The starting design is a 63-residue minibinder that lays two helices against its target, a DUF1893 domain-containing protein.

Target sequence: MVLDLEIAKKVLKEKNFSLVIVNSGKIIFESKNEGISDFLKAVENYGEELKGSSVADSVVGKAIAMLCRYAKVKAVYALMISEKGAEALRKGKIFFEFEEIVPAILNKKKDGICPFEKLVLNLEDEEESYKKIKEFLKSLLPEKFNGPTGI

Starting design: MKIELTKADRDAIDEAVLRITDRLVDKYYESDSEEEQEYYYEQYKRVNRAWAAIMKASFEKEN

In silico complex, binder last:
Amino acid sequence: MVLDLEIAKKVLKEKNFSLVIVNSGKIIFESKNEGISDFLKAVENYGEELKGSSVADSVVGKAIAMLCRYAKVKAVYALMISEKGAEALRKGKIFFEFEEIVPAILNKKKDGICPFEKLVLNLEDEEESYKKIKEFLKSLLPEKFNGPTGI
Amino acid sequence: MKIELTKADRDAIDEAVLRITDRLVDKYYESDSEEEQEYYYEQYKRVNRAWAAIMKASFEKEN
């Protein structure tokens, strides 16, 4: 059984984090920031250390699910997971547990339509999804951070 | 409790659940009343929870 997933779940809920990644019994990444940016940072910074890891996240949609597949995450715990997120994880053979799973979250709230969810909606390849998410996030940064003189 | 499943069995369950959940989501969006939507939402949740329980019980049998 996935001891790492139980550690990640416990830390997420008890410490009010939005993202916790555990591998080999050790917490390798924590964040209280919601959204995809910190998970992408973890993928960039830890690379192969994410392979076989367990991820606890407050909200998992398809974009996060595809990043989990790209990083070869073994197991996911979500406080809330969308239907498209669950579908993506299942297709990627990633075990997941959840507190709440919703089929309608994307239709019932106008502010629930995340541009990252739209970006990956019709993608099936996790490497393509990773590249598109990364490029899109870069395009959202203010010009000063991407700078004409160099970032 | 542990459940003994082969990789092929887990894959078959994954495919069956993908089809069932797709249909339940379709039914949810097709529903015209809150009562029908609640029914399909509860069935959808129940299927996903059952899947997670089965897979968790068999997760380490791979190979």

Binder helix 1 follows the target helix running from E83 to K91 and reaches the loop residue K93. Binder helix 2 covers the target's strand residues between F95 and I101, and its far end meets the target's N-terminus. All structures and binding effects here are computed, not measured. Each variant is built on the best design so far, called the reference, and compared with it.

Consider D to S at position 11, which is predicted to worsen binding greatly. In helix 1, D11 forms a salt bridge with target K93. Serine is shorter and uncharged, and the variant has no reliable pose, suggesting that this charge pair helps anchor the helix.

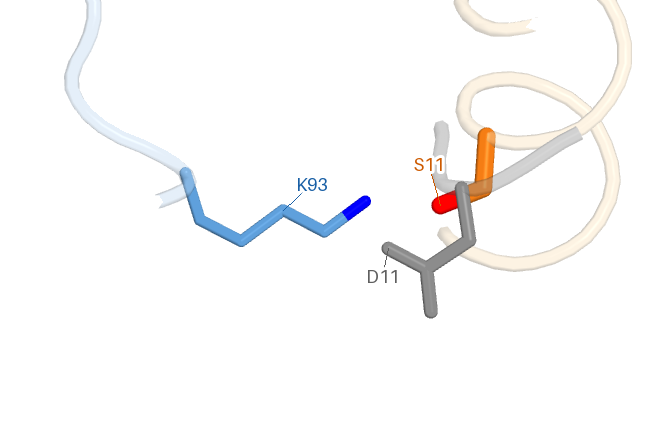
D to S at position 11, overlaid on the reference pose beside target K93, with the old side chain gray, the new one orange and target residues blue. Throughout, dashed lines are the polar contacts of just the one model drawn; the text goes by what most predictions agree on, which may be fewer bonds.

By the model's reckoning, L to A at position 18 gives a far weaker binder. L18 in helix 1 rests against target E87, R90 and K91, whose side chains offer nonpolar stems beneath their charged tips. Alanine probably covers too little of this surface, and the binder's placement becomes uncertain.

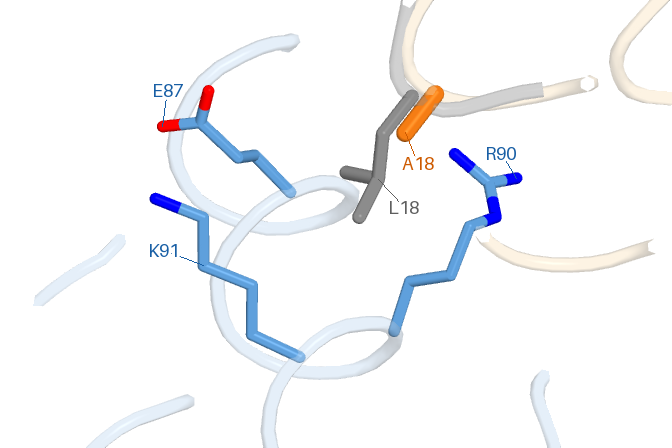
L to A at position 18, overlaid on the reference pose near target E87, R90 and K91.

One would expect V to D at position 17 to make binding much weaker. V17 lies against target R90. Aspartate might seem a natural partner for arginine, but no convincing complex emerges, so this spot likely needs nonpolar contact more than another charge.

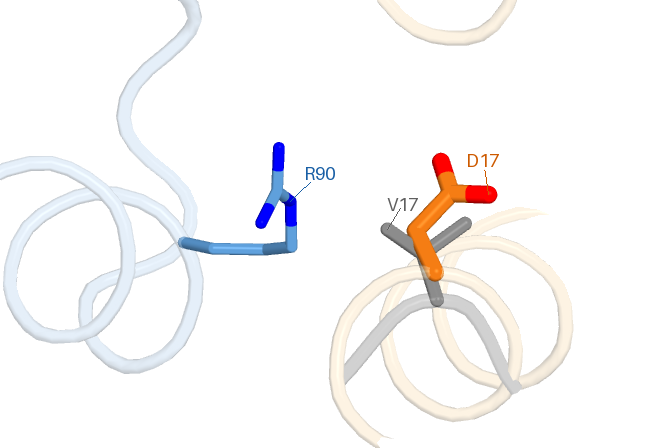
V to D at position 17, overlaid on the reference pose beside target R90.

Consider Y to S at position 29, which is predicted to improve binding. Late in helix 1, Y29 only grazes target P103 and A104, and serine makes no lasting target contact. The ring appears dispensable, though the contacts do not explain the gain. The reference now carries S29.

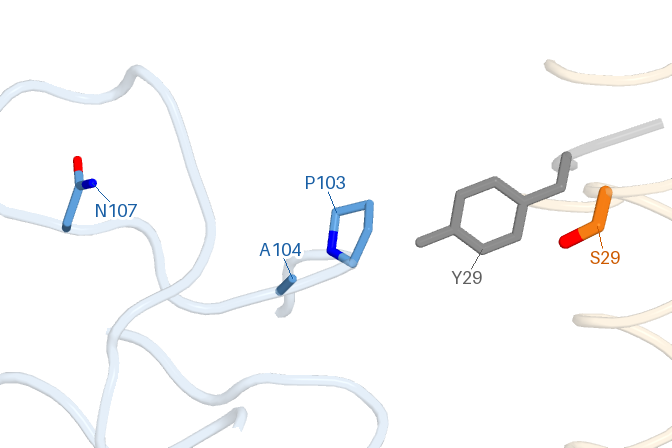
Y to S at position 29, with target P103, A104 and N107.

By the model's reckoning, W to M at position 51 weakens binding severely. From helix 2, W51 touches target R90, F95 and F96, spanning helix and strand. With methionine there is no dependable pose, perhaps because a slim, flexible chain cannot replace the broad, rigid ring.

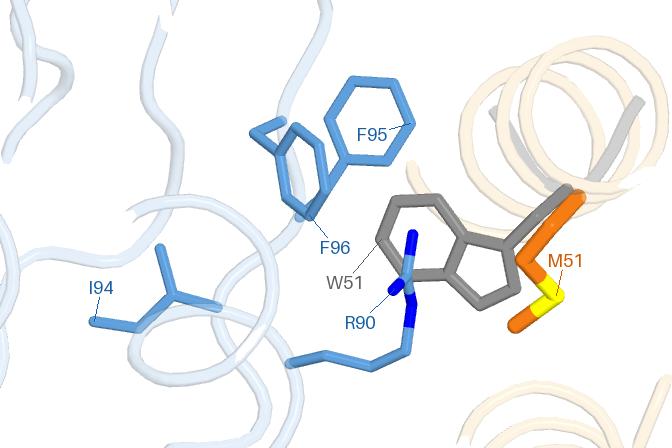
W to M at position 51, overlaid on the reference pose near target R90, I94, F95 and F96.

One would expect the variant with D to E at position 14 to bind far more weakly. D14 in helix 1 leans on target R90 and forms a salt bridge with K93. Glutamate keeps the charge but adds a carbon, and the pose becomes unreliable, suggesting that reach matters here.

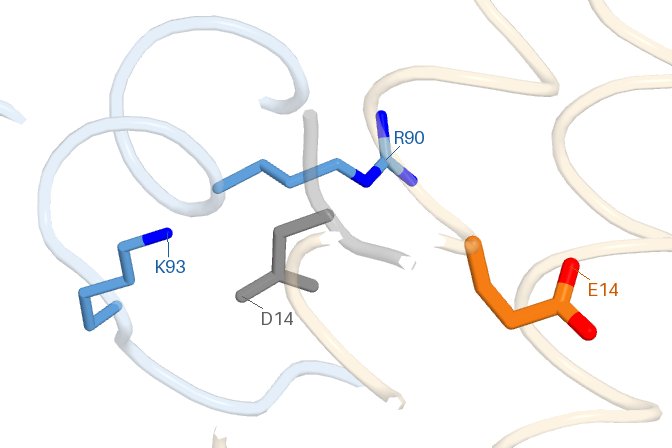
D to E at position 14, overlaid on the reference pose beside target R90 and K93.

Consider L to Y at position 18, which sharply worsens predicted binding. Leucine's fit against target E87, R90 and K91 gives way to an uncertain placement. Since alanine also fares badly, the site seems to prefer a medium-sized aliphatic side chain.

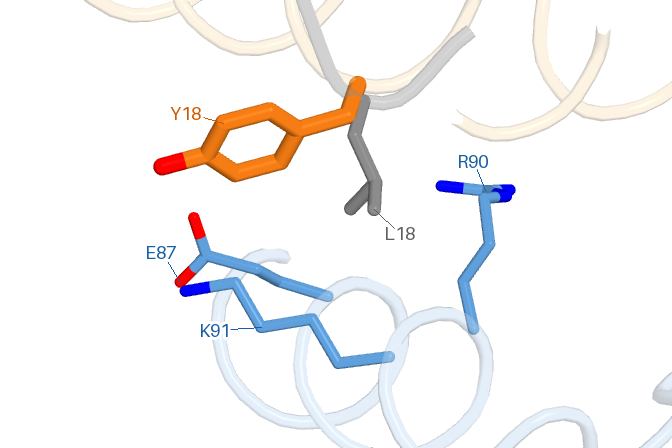
L to Y at position 18, with target E87, R90 and K91.

By the model's reckoning, D to R at position 14 makes a much weaker binder. A long, positive side chain replaces the acid beside target R90 and K93, and no trustworthy pose results. Repulsion may contribute, but both replacements here are longer than aspartate, so size could matter too.

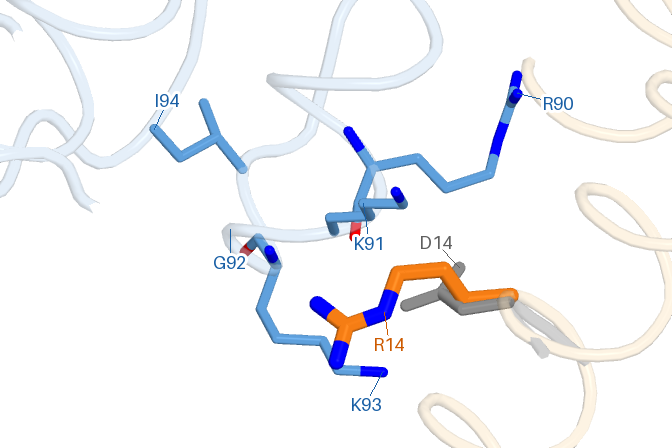
D to R at position 14, overlaid on the reference pose near target R90 through I94.

One would expect D to L at position 22 to loosen binding greatly. D22 in helix 1 sits near target E87, a like charge, so removing the acid looks helpful on paper. Yet the leucine variant finds no settled pose, a result the contacts leave unexplained.

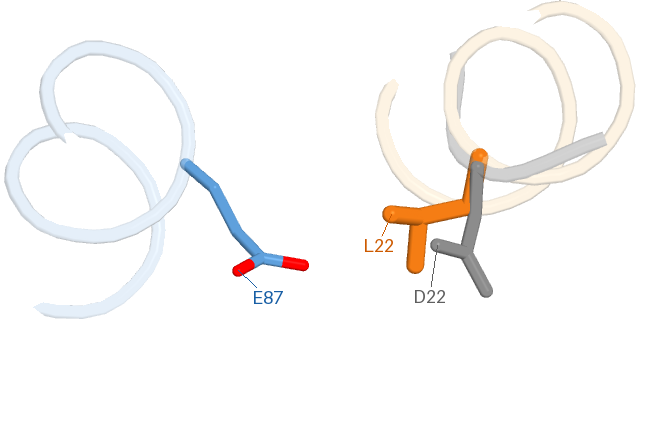
D to L at position 22, overlaid on the reference pose beside target E87.

Consider Y to F at position 41, which improves predicted binding. Y41 in helix 2 hydrogen-bonds to the backbone of target I101 and touches P103. Phenylalanine gives up that bond but nestles against I101, V102 and P103, while binder L18 loses contact with target E87. A purely nonpolar ring plausibly suits this patch better. F41 joins S29 in the reference.

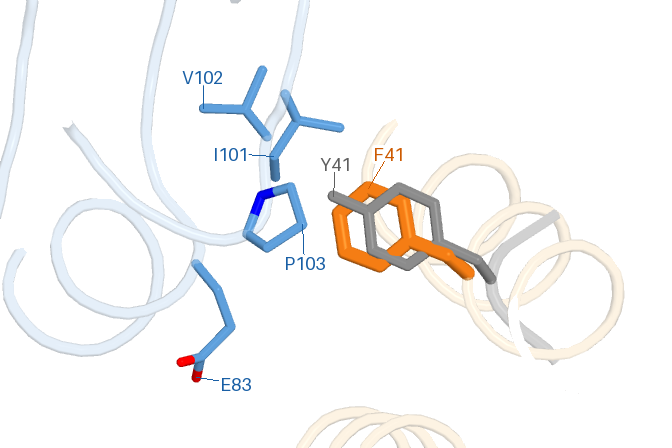
Y to F at position 41, with target E83, I101, V102 and P103.

By the model's reckoning, N to W at position 48 gives a far weaker binder. N48 in helix 2 hydrogen-bonds to target R90 and touches F98 and I101. Tryptophan contacts A86, R90, F96 and F98 but lacks that bond. Binder D14 gains a salt bridge to R90, while D11 loses K93 and V17 loses R90. The bulky ring probably disturbs how helix 1 sits.

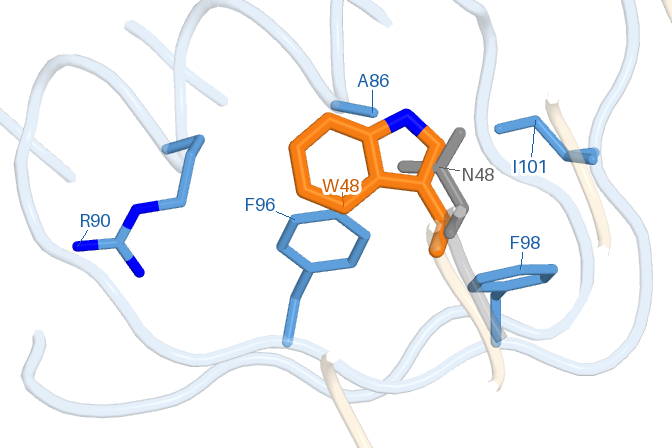
N to W at position 48, with target A86, R90, F96, F98 and I101.

One would expect the variant with F to L at position 59 to bind about as tightly as the reference. There, F59 at the end of helix 2 merely brushes target M1. Leucine contacts M1 and F95, and binder E60 picks up target V2. This edge seems to accept either hydrophobic residue, and F59 stays.

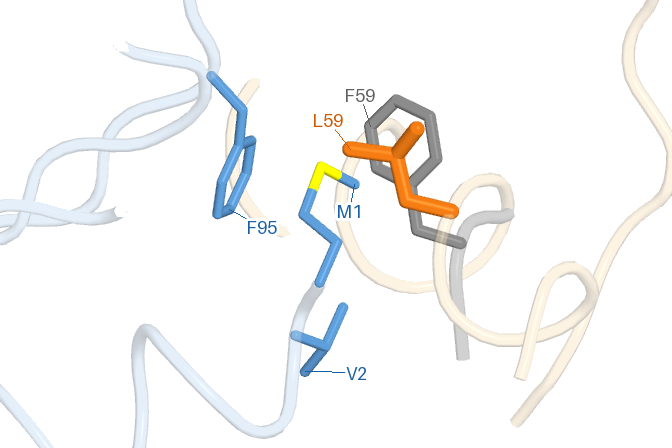
F to L at position 59, with target M1, V2 and F95.

Consider V to M at position 25, which is predicted to strengthen binding. Both side chains reach from helix 1 to target E83, so no new partner accounts for the gain. Methionine may fit the glutamate's stem more closely, and it generally favors helices more than valine does. M25 enters the reference.

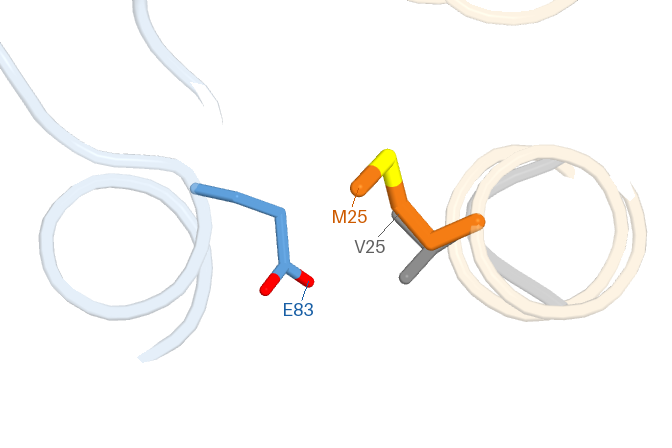
V to M at position 25, with target E83.

By the model's reckoning, Y to R at position 44 weakens binding greatly. Y44 in helix 2 lies against target E83 and I101. Arginine adds a salt bridge to E83 but leaves I101. Elsewhere, binder M25 loses E83, L18 loses R90 and D22 moves away from E83, while F41 gains E83 and F59 gains target K74 and A75. The binder apparently shifts, and the new charge pair does not make up for the lost fit.

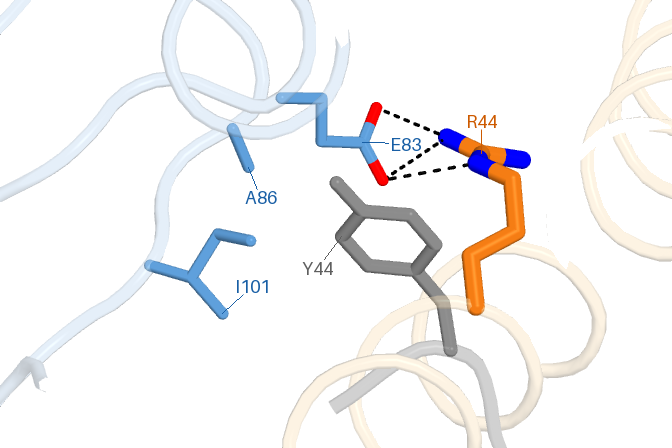
Y to R at position 44, with target E83, A86 and I101.

One would expect K to R at position 56 to leave binding about the same. K56 in helix 2 forms salt bridges with target E6 and E97 and rests on F95 and E97. Arginine preserves these contacts and avoids lysine's close approach to the like-charged target K9. Either long, positive side chain seems to serve, and K56 stays.

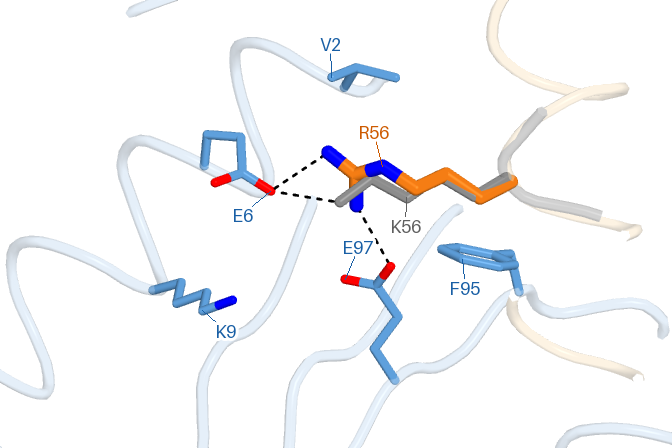
K to R at position 56, with target V2, E6, K9, F95 and E97.

Consider Y to L at position 28, which worsens predicted binding. Y28 in helix 1 lies against target P103, a common pairing of aromatic ring and proline. Leucine keeps no stable target contact, which likely explains the loss, so Y28 stays.

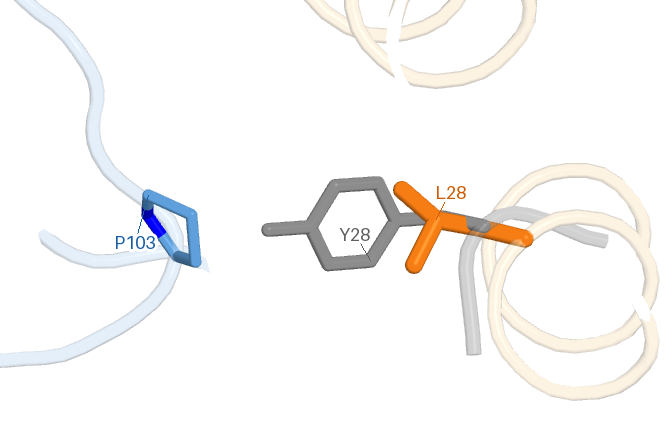
Y to L at position 28, with target P103.

The best design overall carries Y to S at position 29, Y to F at position 41 and V to M at position 25. It is predicted to bind far better than the start, with a confidently modelled interface.

Final design: MKIELTKADRDAIDEAVLRITDRLMDKYSESDSEEEQEYYFEQYKRVNRAWAAIMKASFEKEN

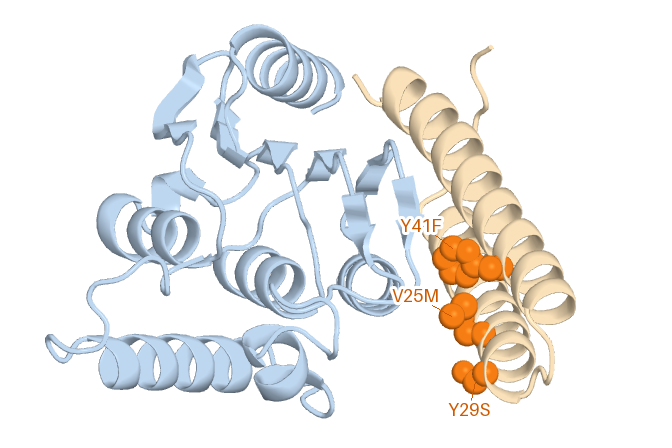
The whole final complex, with the target pale blue, the binder pale orange and the side chains that differ from the start as orange spheres.

Against this target, the predictions favor a close fit around its R90 and K93. The binder supplies short acids at positions 11 and 14, nonpolar V17 and L18, the broad ring of W51 and a compact hydrogen-bonding N48. Toward target E83, I101 and P103, they favor methionine at binder position 25, aromatic rings at 28, 41 and 44, and serine over tyrosine at 29. There is more latitude near the target's N-terminus, where binder position 56 takes lysine or arginine and 59 takes phenylalanine or leucine.

The predictions argue against lengthening binder residue 14, shrinking or enlarging 18, adding bulk at 48 and putting leucine in place of D22. They also disfavor trading packing for charge at 17 or 44, even with an opposite charge close by on the target.